Student: A phenylalanine on one of the target's helices is ringed by hydrophobic side chains from a 92-residue minibinder. The target is a hemerythrin family protein from a Rhodocyclaceae bacterium.

Target sequence: MSKVIQWSDSLDIGIPEIDSQHQGLVDTINTLWEAIIHKADAGRVTQILDELQRYVVSHFTAEEALMRVQGYPRFEEHRAEHQVFRQRIQAARQCAESGDLPQLELLRYLTDWLVRHIQGGDRDYADYFESRRRPRSMVSRFVSALTGSRA

Starting binder: SALEIIDRYIDAATDPRVRGILQEAKVMAREVEEEDPEAAEAVRRALRGPDGIEAIFRFAYPFLDPEERRELAEKYPEFRRIAERNARRLAQ

Predicted starting complex, target first:
Amino acid sequence: MSKVIQWSDSLDIGIPEIDSQHQGLVDTINTLWEAIIHKADAGRVTQILDELQRYVVSHFTAEEALMRVQGYPRFEEHRAEHQVFRQRIQAARQCAESGDLPQLELLRYLTDWLVRHIQGGDRDYADYFESRRRPRSMVSRFVSALTGSRA
Amino acid sequence: SALEIIDRYIDAATDPRVRGILQEAKVMAREVEEEDPEAAEAVRRALRGPDGIEAIFRFAYPFLDPEERRELAEKYPEFRRIAERNARRLAQ
């Protein structure tokens, strides 16, 4: 089974739930690679891009929610990087529907972007969270919201 | 465990934004388990109750953009109830 991205500990940022989502993104890109090298039709490629698009929305929503909860000061800059990637996937999906997708160029973009983003922006917010104690009031708010604010 | 319950909510969710909200809640639940085992047990019990997923949405709601709030409230009764409750509180 060939892979365009090999998972390694260098991609680990230290937040287990996010690390698992990053592994899922890597797996989806490797699935796209497999489809391309086996000459899958445009319908199959579009289906994989739809899956990638949904996974990316889920993953970025989780990261952005975490950054907002934690008060990450570079949240808007990080969100802008997410928006660029989402726009590129949306454009790729449209090209796949029309049969004009430059498949290997897309794979190189997705691979390079994801690895750089994880090792750059994602590492940065993970380091920010680790270097500064999370306000205890936010853990307390989570507990209160879930236990029904007994008041 | 609370994490297993949240995983079941994640597995059942079809909207990727809702899945992301639930993933963030899983991070918070892990932190509770690490810092306060008594609170973790209370959270686990609350999540097993009939309104457990709505409680997660209630926590996330203030951190969503207004457009996200509006779109989710149109699609999900849990978000609609939260939006209506917050609107009544602001009117007073």

Tutor: That is the target's Phe142. Every structure and every shift in binding we discuss comes from computation, not experiment.

Student: The first step mutates binder Ala55 to Gly and Asp65 to Glu. Ala55, in helix 4, rests against target Leu146, while loop residue Asp65 forms salt bridges with target Arg68 and Arg79. What does the pair do to binding?

Tutor: It weakens predicted binding, so the starting design remains the running best. No reliable pose emerges. Glycine may loosen the helix, or the longer glutamate may fit the arginines poorly.

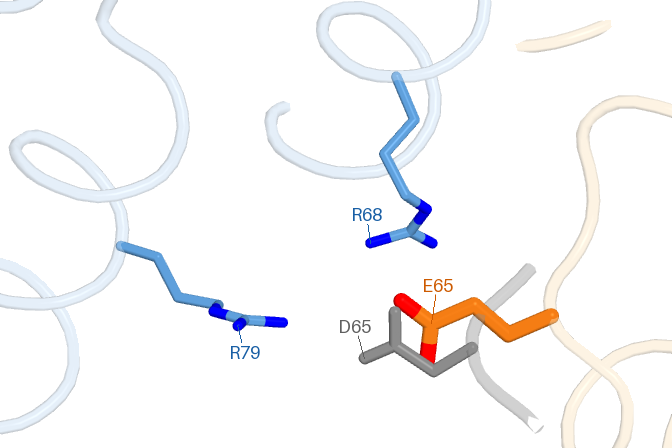
Binder Asp65 to Glu, with the old side chain gray, the new one orange, and target Arg68 and Arg79 blue. Throughout, dashed lines are the polar contacts of just the one model drawn; the description keeps to bonds found in a majority of the models.

Student: Binder Gly20, in helix 2, grazes target Ser58, Thr61 and Ala62. Does Gly20 to Arg, with Ala55 to Phe, give the target a stronger partner?

Tutor: No, a far weaker one is predicted, with no dependable placement. Either bulky newcomer could crowd the interface.

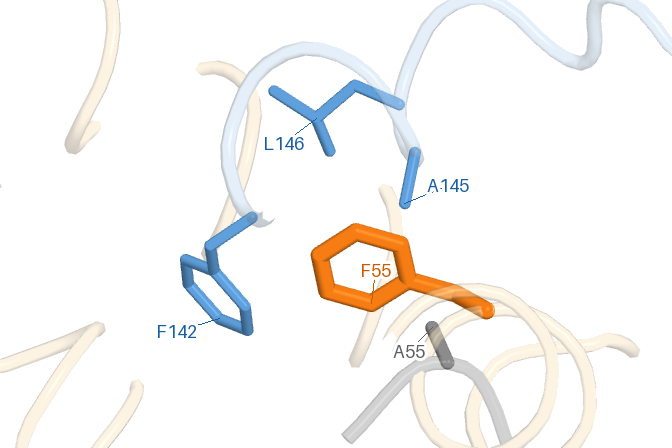
Binder Ala55 to Phe beside target Phe142, Ala145 and Leu146.

Student: How does binding shift with binder Ala55 to Tyr alone, at that Leu146 contact?

Tutor: It shifts sharply downward in the model. The pose is uncertain, but this isolated mutation suggests there is little room for a ring.

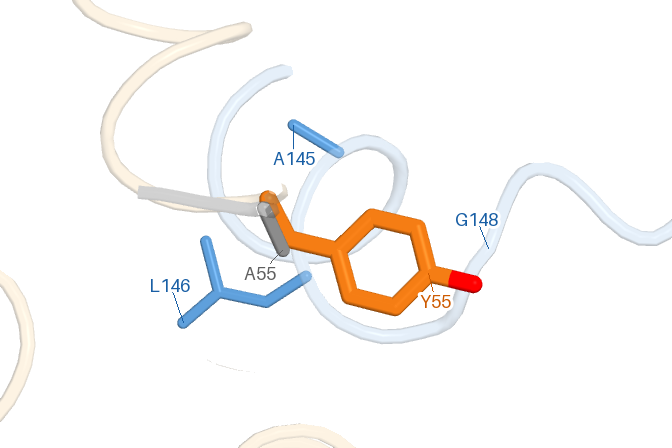
Binder Ala55 to Tyr, overlaid on the earlier pose, near target Ala145 and Leu146.

Student: Binder Glu31, in helix 2, just reaches target Gln70. Does binding survive Glu31 to Gln intact?

Tutor: No, it is predicted to weaken, and the binder finds no clear position. That faint contact doesn't explain the loss, though the negative charge may matter.

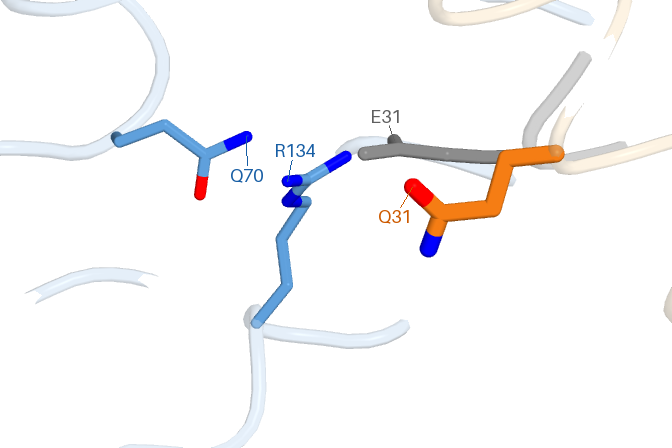
Binder Glu31 to Gln, overlaid on the earlier pose, near target Gln70 and Arg134.

Student: Binder Arg17, also in helix 2, brushes target Val57 and Thr61. Is Arg17 to Ser likely to make the binder stickier?

Tutor: No, predicted binding is about the same, and the mutation isn't kept. Serine brushes the same residues, so the long side chain probably adds little.

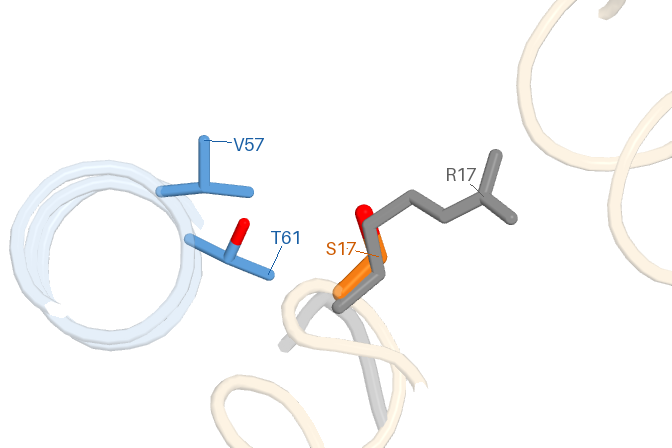
Binder Arg17 to Ser beside target Val57 and Thr61.

Student: Its neighbor Pro16 lies against target Arg54, Val57 and Ser58. What does Pro16 to Asp do?

Tutor: It greatly strengthens predicted binding, making this the running best. Aspartate sits against Arg54 and Val57. Its charge plausibly suits both the arginine and the start of its own helix, although no salt bridge appears.

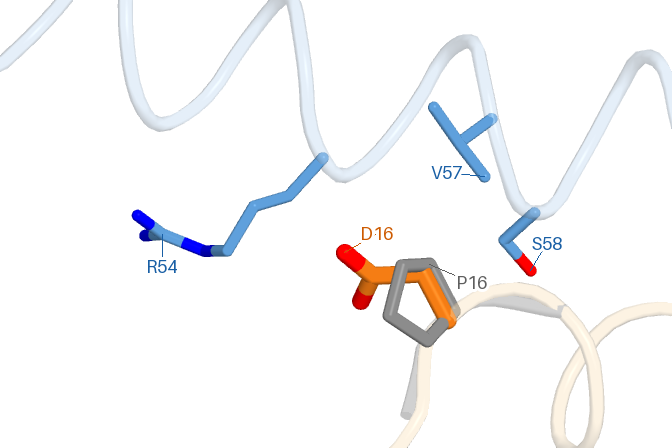
Binder Pro16 to Asp beside target Arg54, Val57 and Ser58.

Student: With Asp16 carried forward, does binder Val32 to Asp make a stronger partner? That helix 2 valine nestles against target Phe142 and Val143.

Tutor: No, a much weaker one by prediction, without a trustworthy pose. Burying a charge against hydrophobic side chains is probably costly.

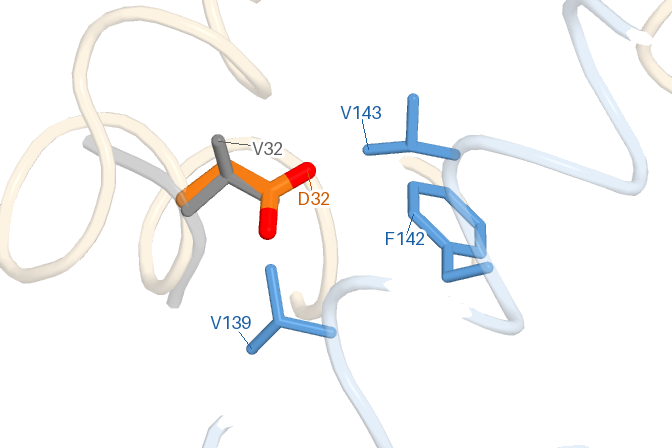
Binder Val32 to Asp beside target Val139, Phe142 and Val143.

Student: How does binding shift with binder Asp16 to Ser, where aspartate meets target Arg54 and Val57?

Tutor: Computed binding falls steeply, and the pose is unresolved. Serine is also small and polar, so the earlier gain likely reflects aspartate's charge more than the removal of proline.

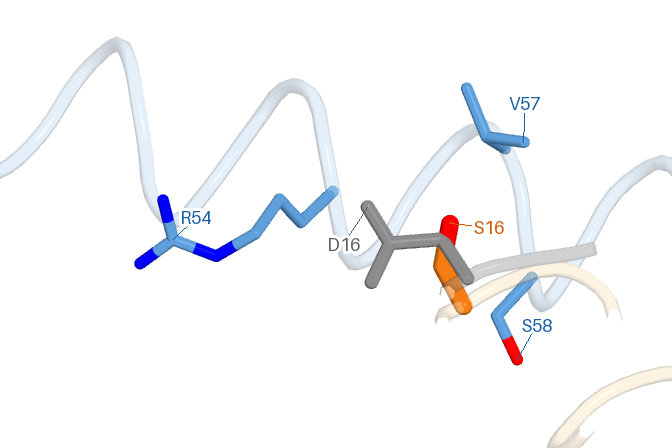
Binder Asp16 to Ser beside target Arg54, Val57 and Ser58.

Student: Binder Ala42, in helix 3, skims target Thr147. Does binding survive Ala42 to Asn?

Tutor: Yes, essentially intact in the model, though the running best keeps alanine. Asparagine makes the same marginal contact, suggesting a tolerant edge position.

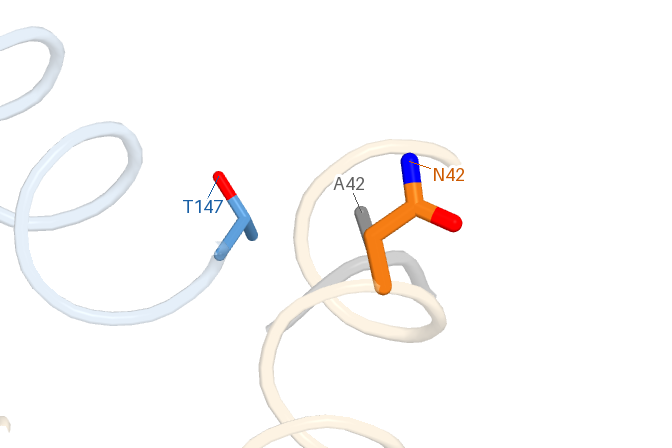
Binder Ala42 to Asn beside target Thr147.

Student: Binder Val27, in helix 2, presses against target Ile15, Glu17 and Leu66. Is Val27 to Tyr likely to be stickier?

Tutor: No, it is expected to be less sticky. Tyrosine keeps Ile15 and Leu66 but loses Glu17, while binder Val32 gains target Val139. The ring may nudge the helix out of its fit.

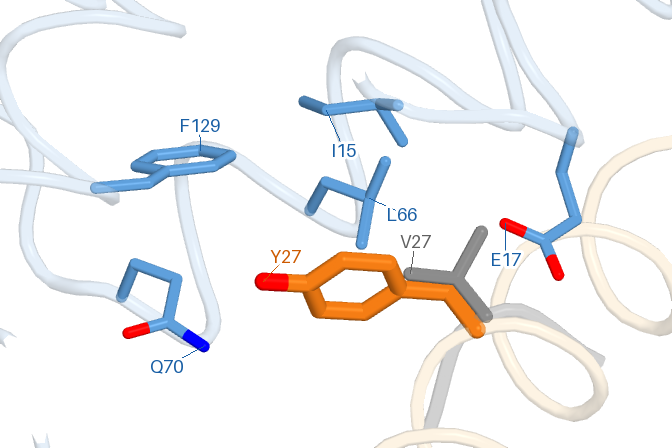
Binder Val27 to Tyr among target Ile15, Glu17, Leu66, Gln70 and Phe129.

Student: Binder Arg30, in helix 2, touches target Pro16 and forms a salt bridge with Glu17. What does Arg30 to Tyr do, together with Val32 to Ala opposite target Phe142 and Val143?

Tutor: The pair weakens predicted binding greatly and leaves no convincing pose. Losing the salt bridge could be responsible, but this step can't separate the mutations.

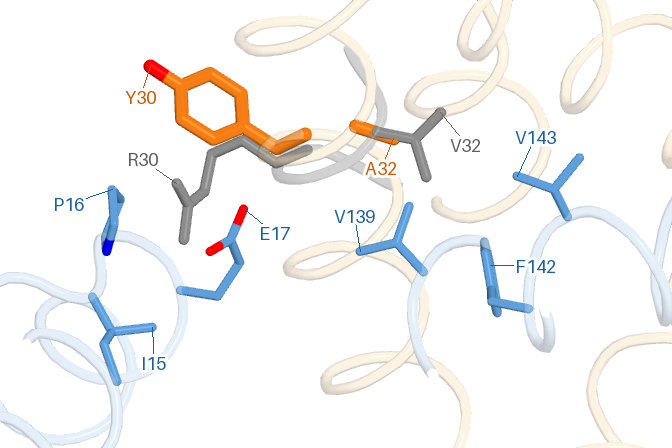
Binder Arg30 to Tyr and Val32 to Ala, overlaid on the earlier pose, near target Pro16, Glu17, Phe142 and Val143.

Student: Binder Gln23, in helix 2, hydrogen-bonds to target Gln21 and Ser58. Binder Phe63, in a loop, covers target Arg68, Val69 and Met138. Do Gln23 to Ser and Phe63 to Gln make a stronger partner?

Tutor: No, a weaker one is predicted. Ser23 bonds only to Gln21. Gln63 retains Arg68, including a backbone hydrogen bond, but loses Val69 and Met138. Reduced hydrophobic cover may hurt, though either mutation could contribute.

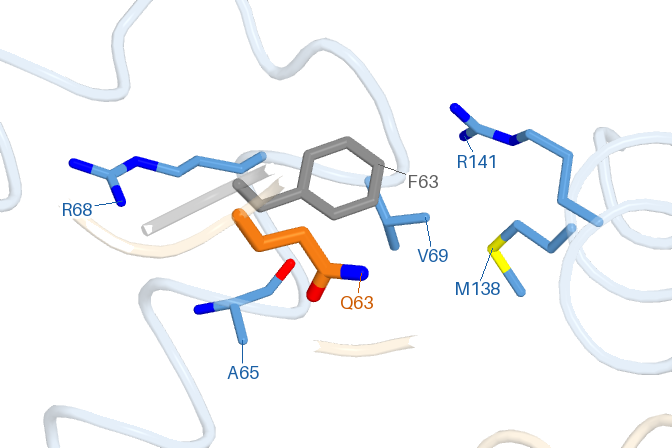
Binder Phe63 to Gln beside target Arg68, Val69 and Met138.

Student: In binder helix 2, Ile21 lightly meets target Thr61, and Ala25 abuts target Phe142. How does binding shift with Ile21 to Val and Ala25 to Lys?

Tutor: Far downward, as modelled, with no settled pose. Lysine may be too long and charged beside Phe142, but its effect isn't isolated.

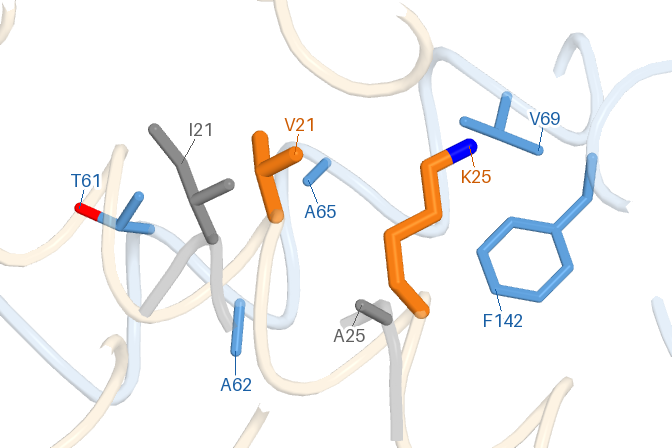
Binder Ile21 to Val and Ala25 to Lys, overlaid on the earlier pose, near target Thr61 and Phe142.

Student: Does binding survive binder Asp16 to Gly, by target Arg54 and Val57, with Asp65 to Thr at the bridges to Arg68 and Arg79?

Tutor: No, predicted binding weakens severely, and the placement is unclear. Both mutations remove an acid near arginine, so lost charge attraction is a reasonable inference.

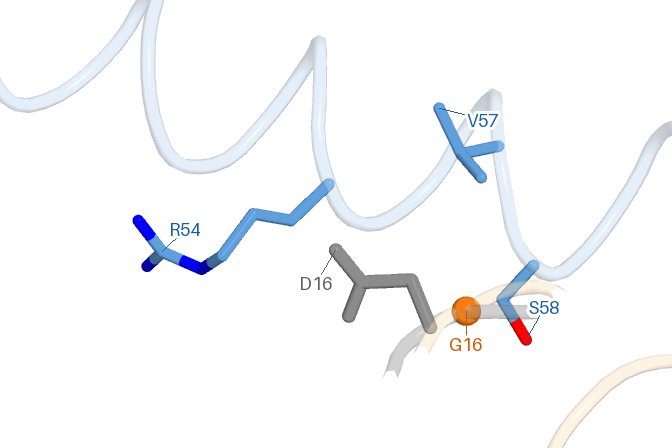
Binder Asp16 to Gly, overlaid on the earlier pose, near target Arg54, Val57 and Ser58.

Student: Is binder Ile21 to Phe likely to be stickier, given that isoleucine scarcely reaches target Thr61?

Tutor: No, it is predicted to be far less sticky. The ring reaches target Ala65 and binder Arg58 gains contacts, but Asp16 loses target Arg54 and Gln23 loses target Gln21. The added bulk seems to displace helix 2.

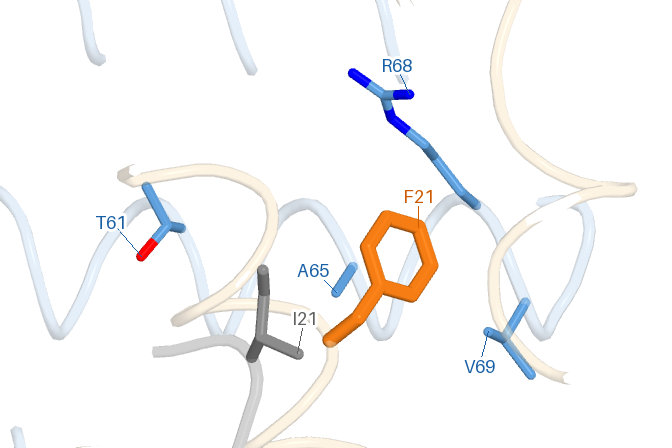
Binder Ile21 to Phe beside target Thr61, Ala65, Arg68 and Val69.

Student: Binder Glu24, in helix 2, lies on target Ala65 and Leu66. What does Glu24 to Phe do, paired with Val32 to Ala at target Phe142 and Val143?

Tutor: It strengthens predicted binding greatly, and both mutations enter the running best. Phe24 spans target Ala62, Ala65, Leu66 and Val69, while Ala32 only grazes Val139 and Val143. Binder Glu31 gains a salt bridge to target Arg133, though Phe59 and Phe63 lose some packing. A ring probably suits that hydrophobic patch better than an acid, but the gain belongs to the pair.

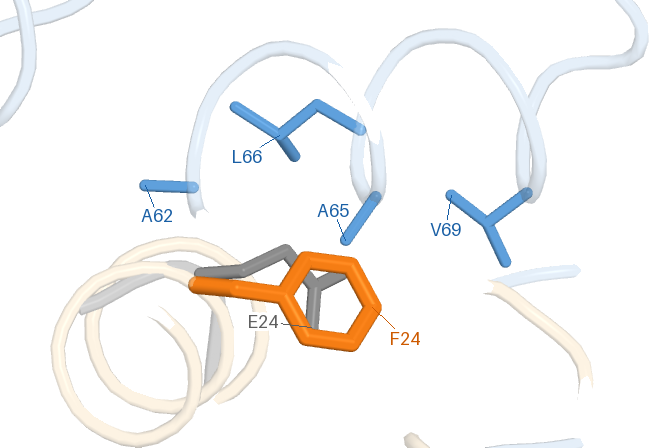
Binder Glu24 to Phe beside target Ala62, Ala65, Leu66 and Val69.

Student: In that design, binder Gly20 still skims target Ser58, Thr61 and Ala62. Binder Arg30 bridges to target Glu17 but lies near the like-charged Arg133. Do Gly20 to Ala and Arg30 to Asn make a stronger partner?

Tutor: No, a far weaker one is computed, lacking a credible pose. Even a methyl group may crowd position 20, or losing the bridge may outweigh any relief from repulsion.

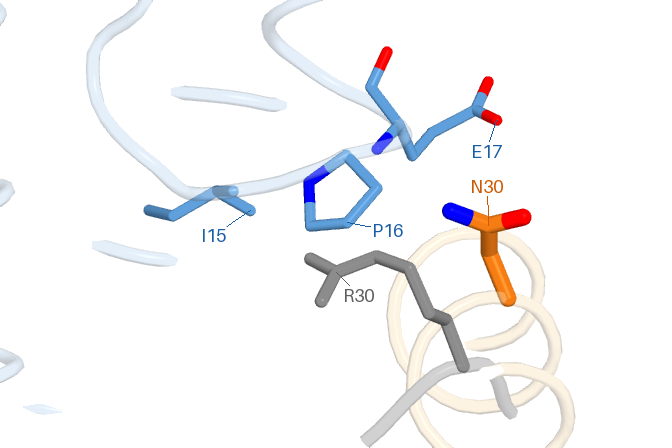
Binder Arg30 to Asn beside target Ile15, Pro16 and Glu17.

Student: Which design is best overall?

Tutor: The one carrying Pro16 to Asp, Glu24 to Phe and Val32 to Ala. It is predicted to bind far better than the start, with a confidently modelled interface.

Final binder: SALEIIDRYIDAATDDRVRGILQFAKVMAREAEEEDPEAAEAVRRALRGPDGIEAIFRFAYPFLDPEERRELAEKYPEFRRIAERNARRLAQ

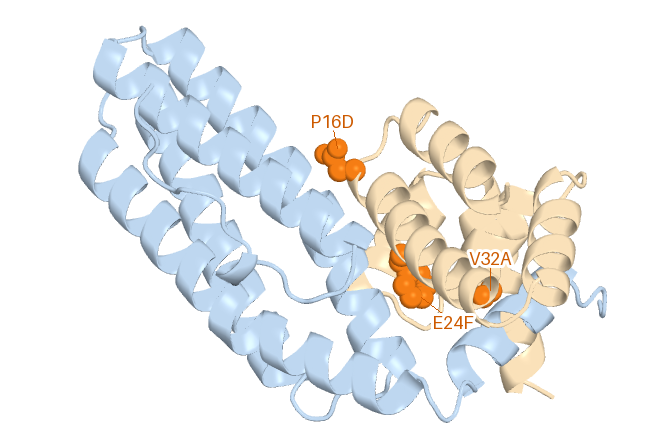
The final complex, with the target pale blue, the binder pale orange, and the side chains changed from the start as orange spheres.

Student: So what does this target want from a binder?

Tutor: The predictions favor a hydrophobic center. Binder Phe24, Val27 and Phe63 cover the target helix around Leu66 and Val69, while Met28, Val43 and Phe59 gather around target Phe142, and a small Ala55 meets Leu146.

Around that center they favor complementary charges: binder Asp16 near target Arg54, Glu31 with Arg133, Asp65 with Arg68 and Arg79, and Arg30 with Glu17. Single mutations support the first two acids, while Asp65 and Arg30 change only in paired steps.

They disfavor aromatic rings at binder positions 21, 27 and 55, and an acid at 32. Less certainly, they favor keeping Gly20 and Ala25 small.